Designing an antibody against the ribonuclease P protein

The binder covered a mixed surface on the ribonuclease P protein component from Bacteroidia: an exposed stretch of sheet and a neighboring helix, with hydrophobic side chains in the middle and lysines and arginines around the rim.

Target sequence: MNRTFPKSEHLYGIKTIERLYNQGSVFVSYPFRVVYFMVEDKTESVPVRAMVSVSKRKFKNAVDRNRIKRLMRETYRLNKSRLIEFIRENDLNVHLAFQYISDEIISFAEMNSKMEKALDKLIKIISVKVKNIDEIG

Starting antibody Fv: VH: EVQLQQSGAELVRPGASVKLSCKASGYTFTDYQMHWVKQTPVHGLEWIGAIFLDDGHIVYNQKFKGKATLTADISSTTAYMELRSLTSEDSAVYFCISESNSFTSDYWGQGTTLTVSS VL: DIVMTQSPSSLAVSAGEKVTLSCKSSQSFDDPFELPHTLAWYQQKPGLSPTLLIYWLSRRASGVPDRFTGSGSGTDFTLTITSVQAEDLAVYYCKQYDGKWTFGGGTKLEIK

Computed backbone of the complex, before any changes:
């Protein structure tokens, strides 16, 4: 199985990120603050585009920030397939951000478990929203 | 409607412990964070810590580590804060706060006044 | 740790005046992704619990009149009340979120 996180799946662009944070929905799944926005433009090339964020205020050492970002991207890459299949099967497009809110650098094993949990929660939340839309309309 | 009902005022002696409660209703308890805040005239609002009710993870303000212990009972939708080794400096109003997933709203309890007096 | 410093500590103004309350962070919030999601303002009227006034730097909480405006960047944040009313008598707190909460010391607003 190819478990890559290619550039086409990365969220970038200041206006796109601003829309995500201004219009998106948020939930917490410690150690992540998860921000997501269900995109209406059906011309998106991939079901999900994602980014990660680590605070310079909490982690002043760039090496530490980069290690946390790598752990978040690696664990996302390994756990994303269920989310991507769910989003694709429901004909959706989602922009997604993970903000790291812990003061500590956690292990790969713990990060992987927490990322899987965060993605399962996201699927559940979006599943409820899709069901409510169908019932209304 | 969301409601946080805190336990009543407490008058305690120095050296004792007290356990304050915060009963939540009107929302899914485990989908939110429960925060605790101390208020005094001298220091204003001071954050004590939070418990993430979905997995039980607790974050403390370093100042309150060893002083405060945060717990919750999911079945009764009640959060607790125990303060130990009380001194007059612990006299304050204590609030519980339920913070929404979106950080667009939070709900504050009415506050519990704690007086530590010899 | 982050320190939030509010100024002035108190002021008294006449109804209808414009006021600007300052909140300064000891550390910069350079990332625009984090700034709108971290800074909040609270209003605490006498004898009551605090209530959320502004979240994500500049968004008004439900039911908050549009005379309240939050703004700022970097380390400098402001709450502006464009036409103060008697009911605005309160202490105003800023709060920063960075995995934990940090409050400013508060600004007491009195109406002459």
């Amino acid at each position: 199985m190819n478990r890559t996180f290619p550039k086409s799946e990365h969220l970038y662009g200041i206006k796109t990120i601003e829309r995500l944070y201004n219009q998106g929905s948020v939930f917490v799944s410690y150690p992540f603050r998860v921000v997501y926005f269900m995109v209406e433009d059906k011309t998106e090339s991939v079901p999900v585009r994602a980014m990660v964020s680590v605070s310079k205020r909490k982690f002043k050492n760039a090496v530490d920030r980069n290690r946390i970002k790598r752990l978040m991207r690696e664990t996302y890459r390994l756990n994303k397939s269920r989310l991507i299949e769910f989003i694709r099967e429901n004909d959706l497009n989602v922009h997604l951000a993970f903000q790291y809110i812990s003061d500590e650098i956690i292990s790969f094993a713990e990060m992987n478990s927490k990322m899987e949990k965060a993605l399962d929660k996201l699927i559940k939340i979006i599943s409820v929203k899709v069901k409510n839309i169908d019932e209304i309309g | 409607e969301v409601q946080l009902q805190q336990s009543g005022a407490e008058l305690v002696r120095p050296g004792a412990s007290v356990k304050l409660s915060c009963k939540a209703s009107g929302y899914t308890f485990t989908d939110y964070q429960m925060h605790w805040v101390k208020q005094t005239p001298v220091h204003g609002l001071e954050w004590i810590g939070a418990i993430f009710l979905d997995d039980g993870h607790i974050v403390y303000n370093q100042k309150f580590k060893g002083k405060a212990t945060l717990t919750a009972d999911i079945s009764s939708t009640t959060a607790y804060m125990e303060l130990r080794s009380l001194t007059s400096e612990d006299s304050a109003v204590y609030f519980c706060i339920s913070e929404s997933n979106s950080f667009t709203s939070d709900y504050w309890g009415q506050g519990t006044t704690l007086t530590v007096s010899s | 740790d982050i320190v939030m410093t509010q100024s002035p500590s108190s002021l008294a103004v006449s109804a209808g005046e414009k006021v600007t309350l300052s909140c300064k962070s000891s550390q910069s919030f350079d990332d625009p992704f984090e700034l709108p999601h971290t800074l909040a303002w609270y209003q605490q009227k006498p004898g009551l619990s605090p209530t959320l006034l502004i979240y994500w730097l500049s968004r008004r909480a439900s039911g908050v009149p549009d005379r309240f405006t939050g703004s700022g960047s970097g380390t400098d944040f402001t709450l502006t009340i464009t036409s103060v009313q008697a009911e605005d008598l309160a202490v105003y707190y800023c709060k920063q979120y960075d995995g934990k909460w940090t409050f400013g010391g508060g600004t007491k607003l009195e109406i002459k």

The heavy chain is HC and the light chain LC, each numbered sequentially rather than by an antibody scheme. Residues without either label belong to the target. Every structure and verdict here came from prediction, and no affinity was measured.

At the start, the HC lay over V26, F27, V28 and Y30 and paired with K114 and K117, while the LC stretched from I17 and Y21 to R57 and D103. Each variant was built on and compared with the best design so far, called the template.

1. HC F52->W + LC F33->N made the modelled interface deteriorate sharply. In the template, HC F52 in CDR-H2 rested on V28 and Y30, and LC F33 in CDR-L1 on I17 and Y21. The variant could not be placed reliably, so its contacts were unknown. A bulkier ring might have crowded the first patch, or a polar amide failed to cover the second.

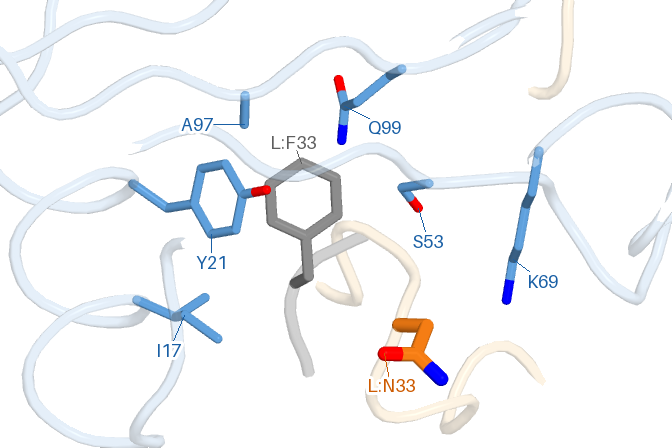
LC F33->N, overlaid on the earlier pose near I17 and Y21, with the old side chain gray, the new one orange and target residues blue. In every panel, a dashed line is a polar contact in that particular model; a bond that most other predictions lack is treated as absent in the text.

2. LC F29->L was computed to be unfavorable. The CDR-L1 phenylalanine had lain against R57, which leucine only grazed. An aromatic face may suit arginine's flat, charged end better than a branched aliphatic group does.

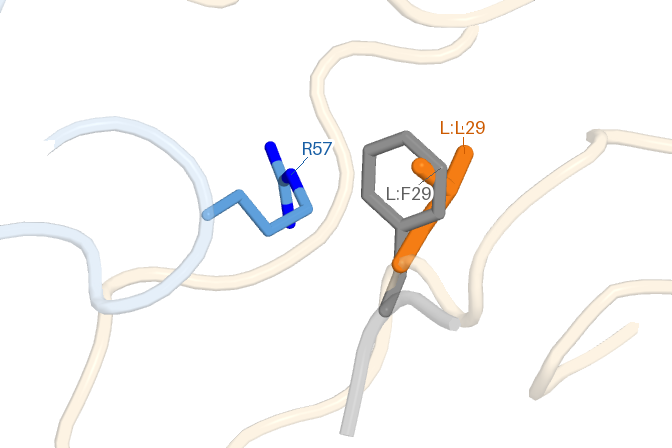
LC F29->L beside R57, with the old binder overlaid on the new pose.

3. LC H37->F was predicted to stabilize the complex and became the template. Histidine at this CDR-L1 position had made no lasting contact, whereas phenylalanine nestled among Y21, V26, R33 and V35. The nonpolar ring probably filled an unused hydrophobic patch. The backbone of LC Y97 also gained a hydrogen bond to R33, although LC E34 stopped packing against S55.

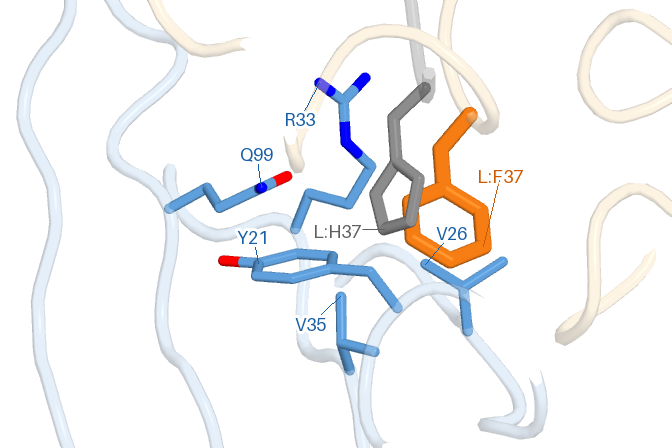
LC H37->F among Y21, V26, R33 and V35.

4. With LC P36->R, the modelled interface improved, and the edit was carried forward. Proline had no steady partner, and arginine merely brushed Y21 and N22, which explained little. Elsewhere in CDR-L1, LC F33 extended onto L20 and V35 and LC Q27 hydrogen-bonded to R57, while HC F103 left V26. The benefit may have come from the loop settling differently.

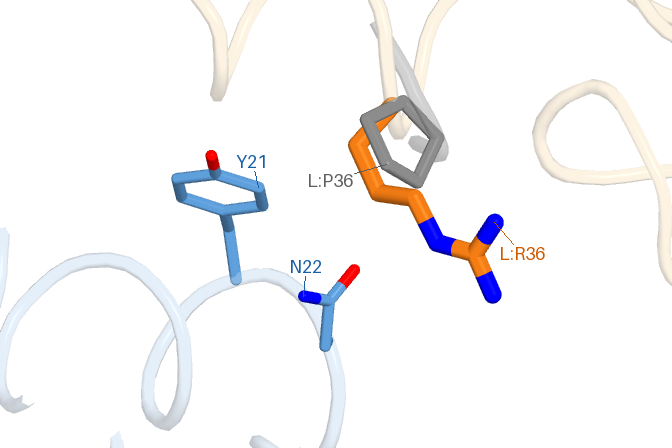
LC P36->R near Y21 and N22.

5. LC F29->L + LC F37->G was far less likely to bind, by the model. Glycine offered R33 a backbone hydrogen bond but gave up the ring's packing on Y21, V26, R33 and V35. LC L29 did reach R57 this time, and CDR-H3 gained backbone bonds to V26 and F27, yet LC Q27 lost its bond to R57. The emptied patch was a plausible cause, though the leucine had already been costly alone.

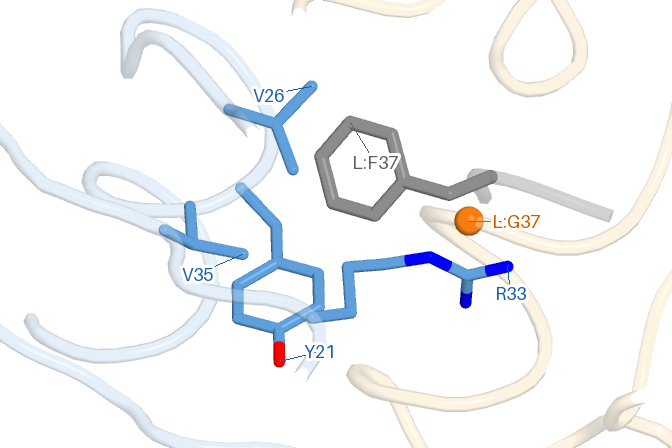
LC F37->G opposite Y21, V26, R33 and V35.

6. HC F52->L left the prediction essentially unchanged, and the template stayed. Leucine kept Y30 but let go of V28, and the salt bridges from HC D54 and HC D55 to K117 disappeared. A smaller hydrophobic group apparently sufficed here.

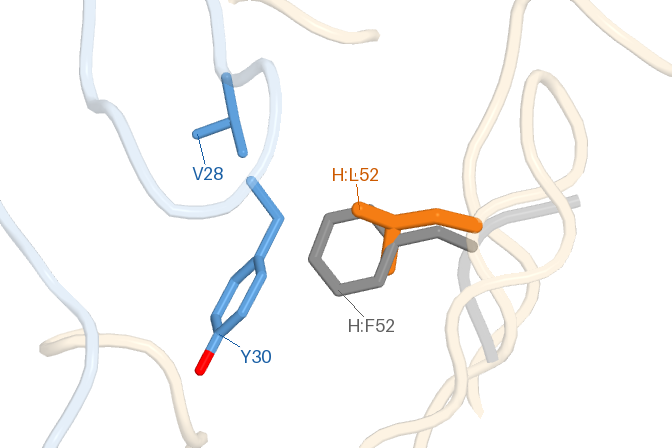
HC F52->L beside V28 and Y30.

7. LC E34->D was computed to be about neutral and was not adopted. The CDR-L1 glutamate had hydrogen-bonded to S55 and formed a salt bridge with R57. Aspartate kept R57, added a bridge to R33 and bonded to Q99 in place of S55. Either acid seemed to suit this basic neighborhood.

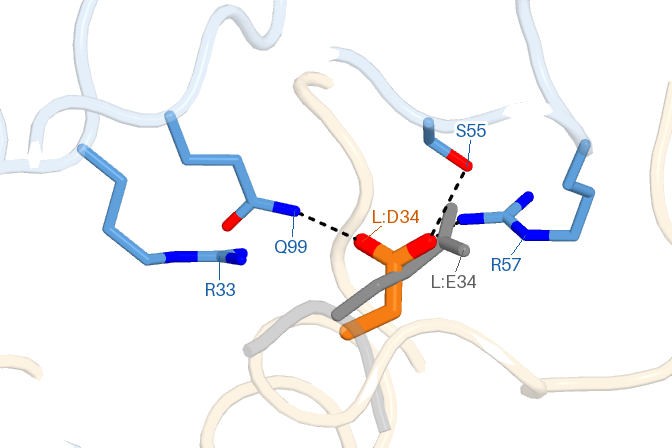
LC E34->D among R33, S55, R57 and Q99.

8. LC K100->R was predicted to destabilize the complex. Both side chains reached from CDR-L3 to form a salt bridge with D103, so that contact did not explain the result. CDR-L1 rearranged, however, gaining contacts with E18, S55 and K56 but losing those of LC Q27 with R57, LC D31 with S53 and LC P32 with Y21.

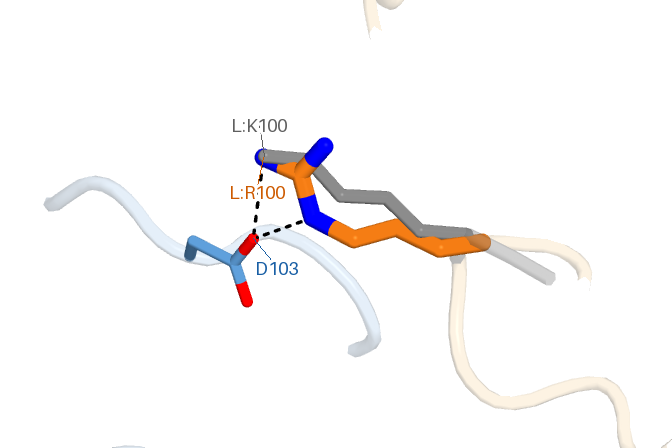
LC K100->R facing D103.

9. Under LC F37->P, the modelled interface deteriorated severely. Proline held none of the ring's contacts with Y21, V26, R33 and V35, and the binder shifted on the target. HC F103 picked up V26 and F27, while HC D54 lost K117. This single edit suggested that the ring was an anchor, though proline's backbone restraint may have added to the cost.

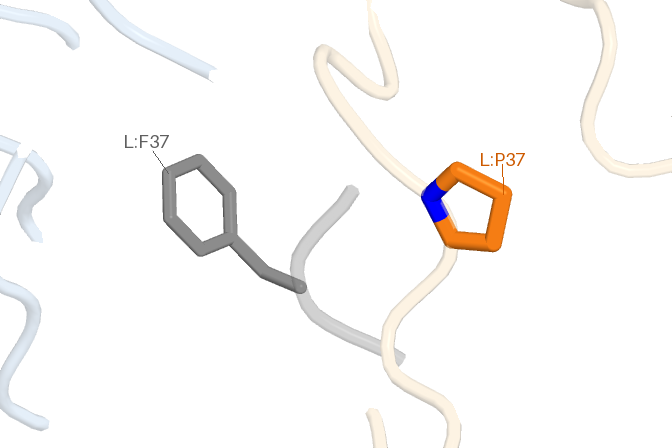
LC F37->P, with the old binder overlaid on the new pose and no target residue close enough to draw.

10. LC E34->Y made binding less likely, by the model. Tyrosine leaned on Q99 but surrendered the hydrogen bond to S55 and the salt bridge with R57, and LC F33 slipped off L20. Since aspartate had been tolerated, the lost charge or the extra bulk was probably responsible.

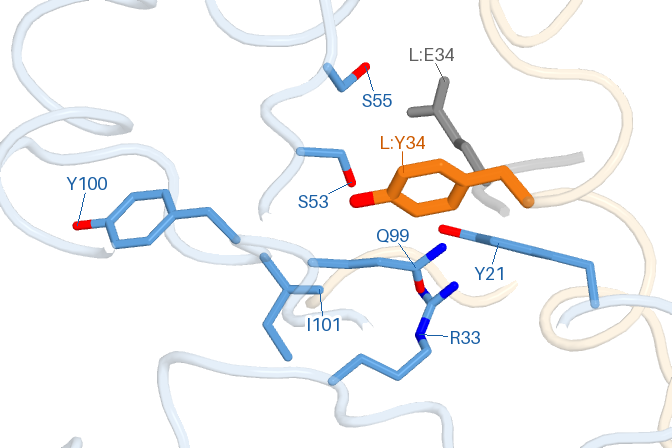
LC E34->Y near R33, S55 and Q99.

11. LC R36->Y came out as unfavorable in the computation. Tyrosine settled against Y21, which arginine had only skimmed, and HC F103 regained V26. The contacts gave no reason for the decline, a reminder that more packing need not mean a better prediction.

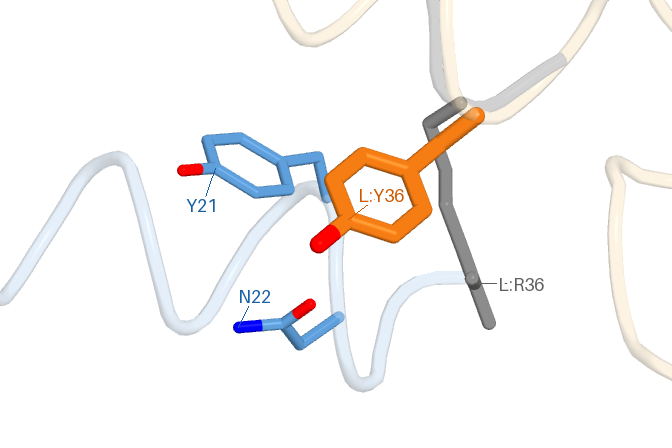
LC R36->Y beside Y21 and N22.

12. For HC D55->E + LC F33->L, the model predicted a destabilized complex. The longer CDR-H2 acid kept K114 and reached Y30, but both it and HC D54 lost K117. LC F33 had spanned I17, L20, Y21, V35, M51 and A97, whereas leucine covered only L20 and Y21. The shrunken hydrophobic contact was a likely contributor, although neither edit was tested alone.

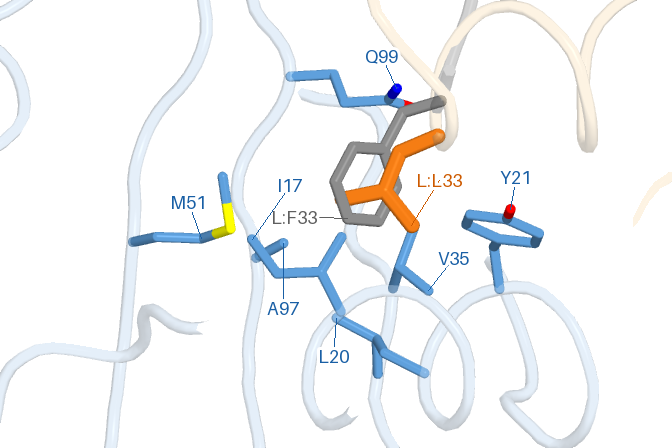
LC F33->L in the pocket lined by I17, L20, Y21, V35, M51 and A97.

13. LC G99->D caused the modelled interface to deteriorate. The CDR-L3 glycine had hardly met Y30 and I101. Aspartate pressed against both and formed a salt bridge with K58, but it also sat close to the negatively charged D103, and LC Y97 lost I101. Repulsion or crowding may have outweighed the new pairing.

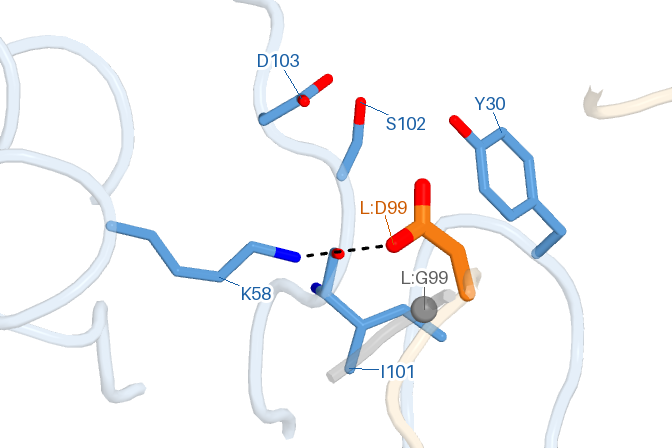
LC G99->D among Y30, K58, I101 and D103.

14. LC F33->Y was computed to be unfavorable. Of the pocket formed by I17, L20, Y21, V35, M51 and A97, tyrosine retained only Y21, and neighboring CDR-L1 bonds to S53 and R57 vanished. The added hydroxyl was probably too polar or too large for this hydrophobic recess.

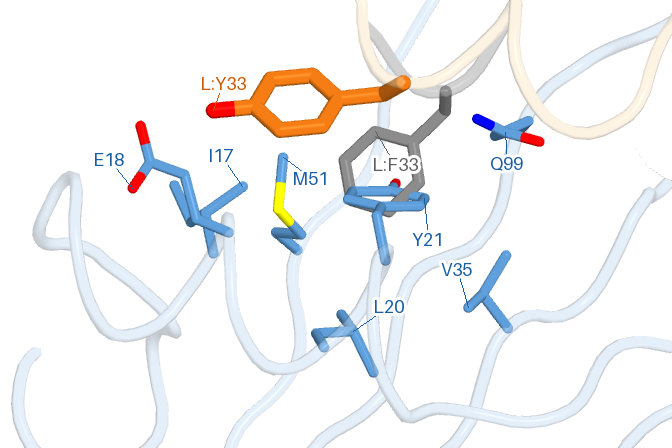
LC F33->Y near I17, L20, Y21, V35 and M51.

15. LC R36->F + LC G99->A was less likely to bind, according to the model. Phenylalanine lay against Y21 and alanine against Y30 and I101, all closer contacts than before. Yet LC Y97 again lost I101, as it had with aspartate, hinting that any side chain at LC position 99 might crowd it. The cost could not be assigned to either edit.

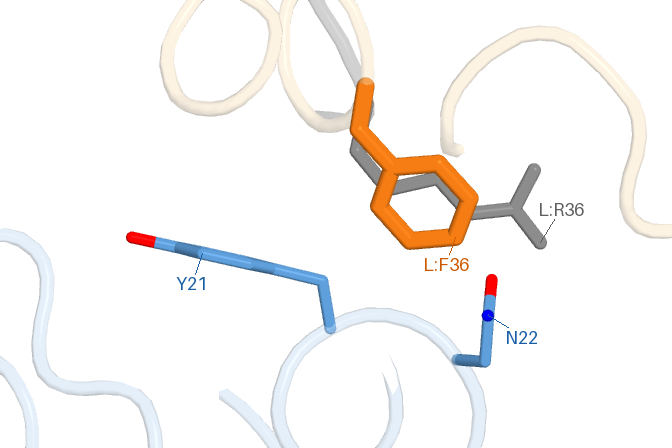
LC R36->F beside Y21 and N22.

16. LC E34->D + LC T38->S was predicted to stabilize the complex, and both edits entered the template. Aspartate gave up the bond to S55 but kept the salt bridge with R57 and packed against it. Serine, also in CDR-L1, hydrogen-bonded to R33, which threonine had scarcely reached. LC Q96 and the LC Y97 backbone gained bonds to R57 as well. Because aspartate alone had been neutral, the gain probably came from serine or from the combination.

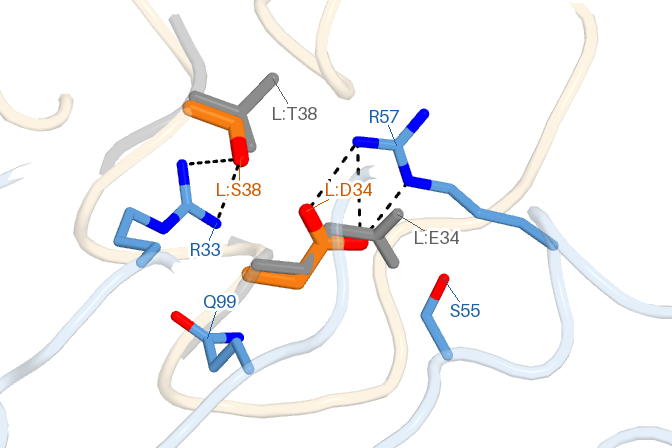
LC E34->D + LC T38->S near R33, S55, R57 and Q99.

17. LC F37->Q + LC D98->W was computed to be strongly unfavorable. Glutamine found no stable contact where the ring had sat among Y21, V26, R33 and V35. In CDR-L3, tryptophan spread over S55, K58, Q99 and I101, but forfeited aspartate's salt bridge with R57 and backbone bond to K58. Either loss could have mattered.

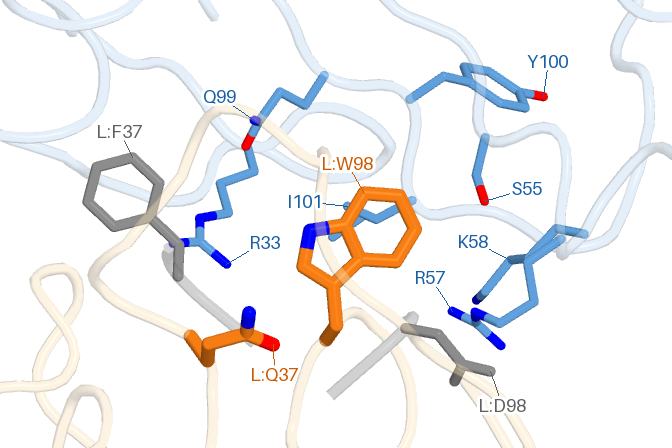
LC F37->Q + LC D98->W near R33, R57, K58, Q99 and I101.

The best design was variant 16, carrying LC E34->D + LC P36->R + LC H37->F + LC T38->S, all in CDR-L1. Its interface was modelled with confidence and was greatly improved over the starting one.

Final sequence: VH: EVQLQQSGAELVRPGASVKLSCKASGYTFTDYQMHWVKQTPVHGLEWIGAIFLDDGHIVYNQKFKGKATLTADISSTTAYMELRSLTSEDSAVYFCISESNSFTSDYWGQGTTLTVSS VL: DIVMTQSPSSLAVSAGEKVTLSCKSSQSFDDPFDLRFSLAWYQQKPGLSPTLLIYWLSRRASGVPDRFTGSGSGTDFTLTITSVQAEDLAVYYCKQYDGKWTFGGGTKLEIK

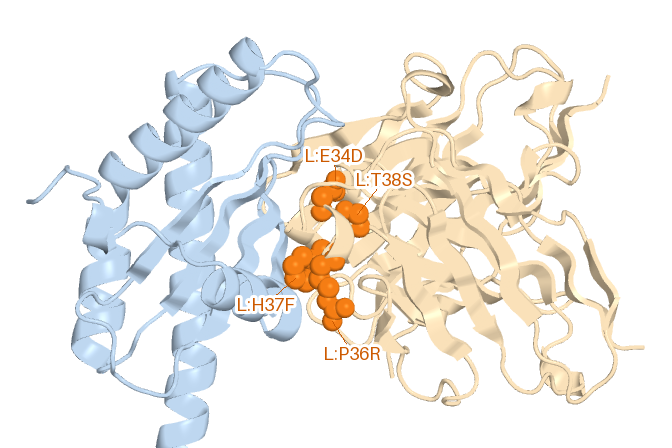
The final complex, with the target pale blue, the binder pale orange and side chains that differ from the start as orange spheres.

Above all, the predictions favored phenylalanines over the target's hydrophobic center: LC F33 in the pocket around I17, L20, Y21, V35, M51 and A97, and LC F37 over Y21, V26, R33 and V35. Every variant that replaced either ring fared worse, even with tyrosine at LC position 33. The V28 and Y30 patch was more forgiving, accepting phenylalanine or leucine at HC position 52.

Around the basic rim, the favored design placed acids at LC positions 34 and 98 against R57, with LC F29 alongside, LC S38 against R33, and HC D54 and HC D55 against K114, K117 and K121. Lysine was preferred to arginine opposite D103, and LC R36 did better than proline or an aromatic ring, both for unclear reasons. The predictions argued against trading an acid near R57 for an aromatic ring, or replacing LC G99, particularly with an acid next to D103.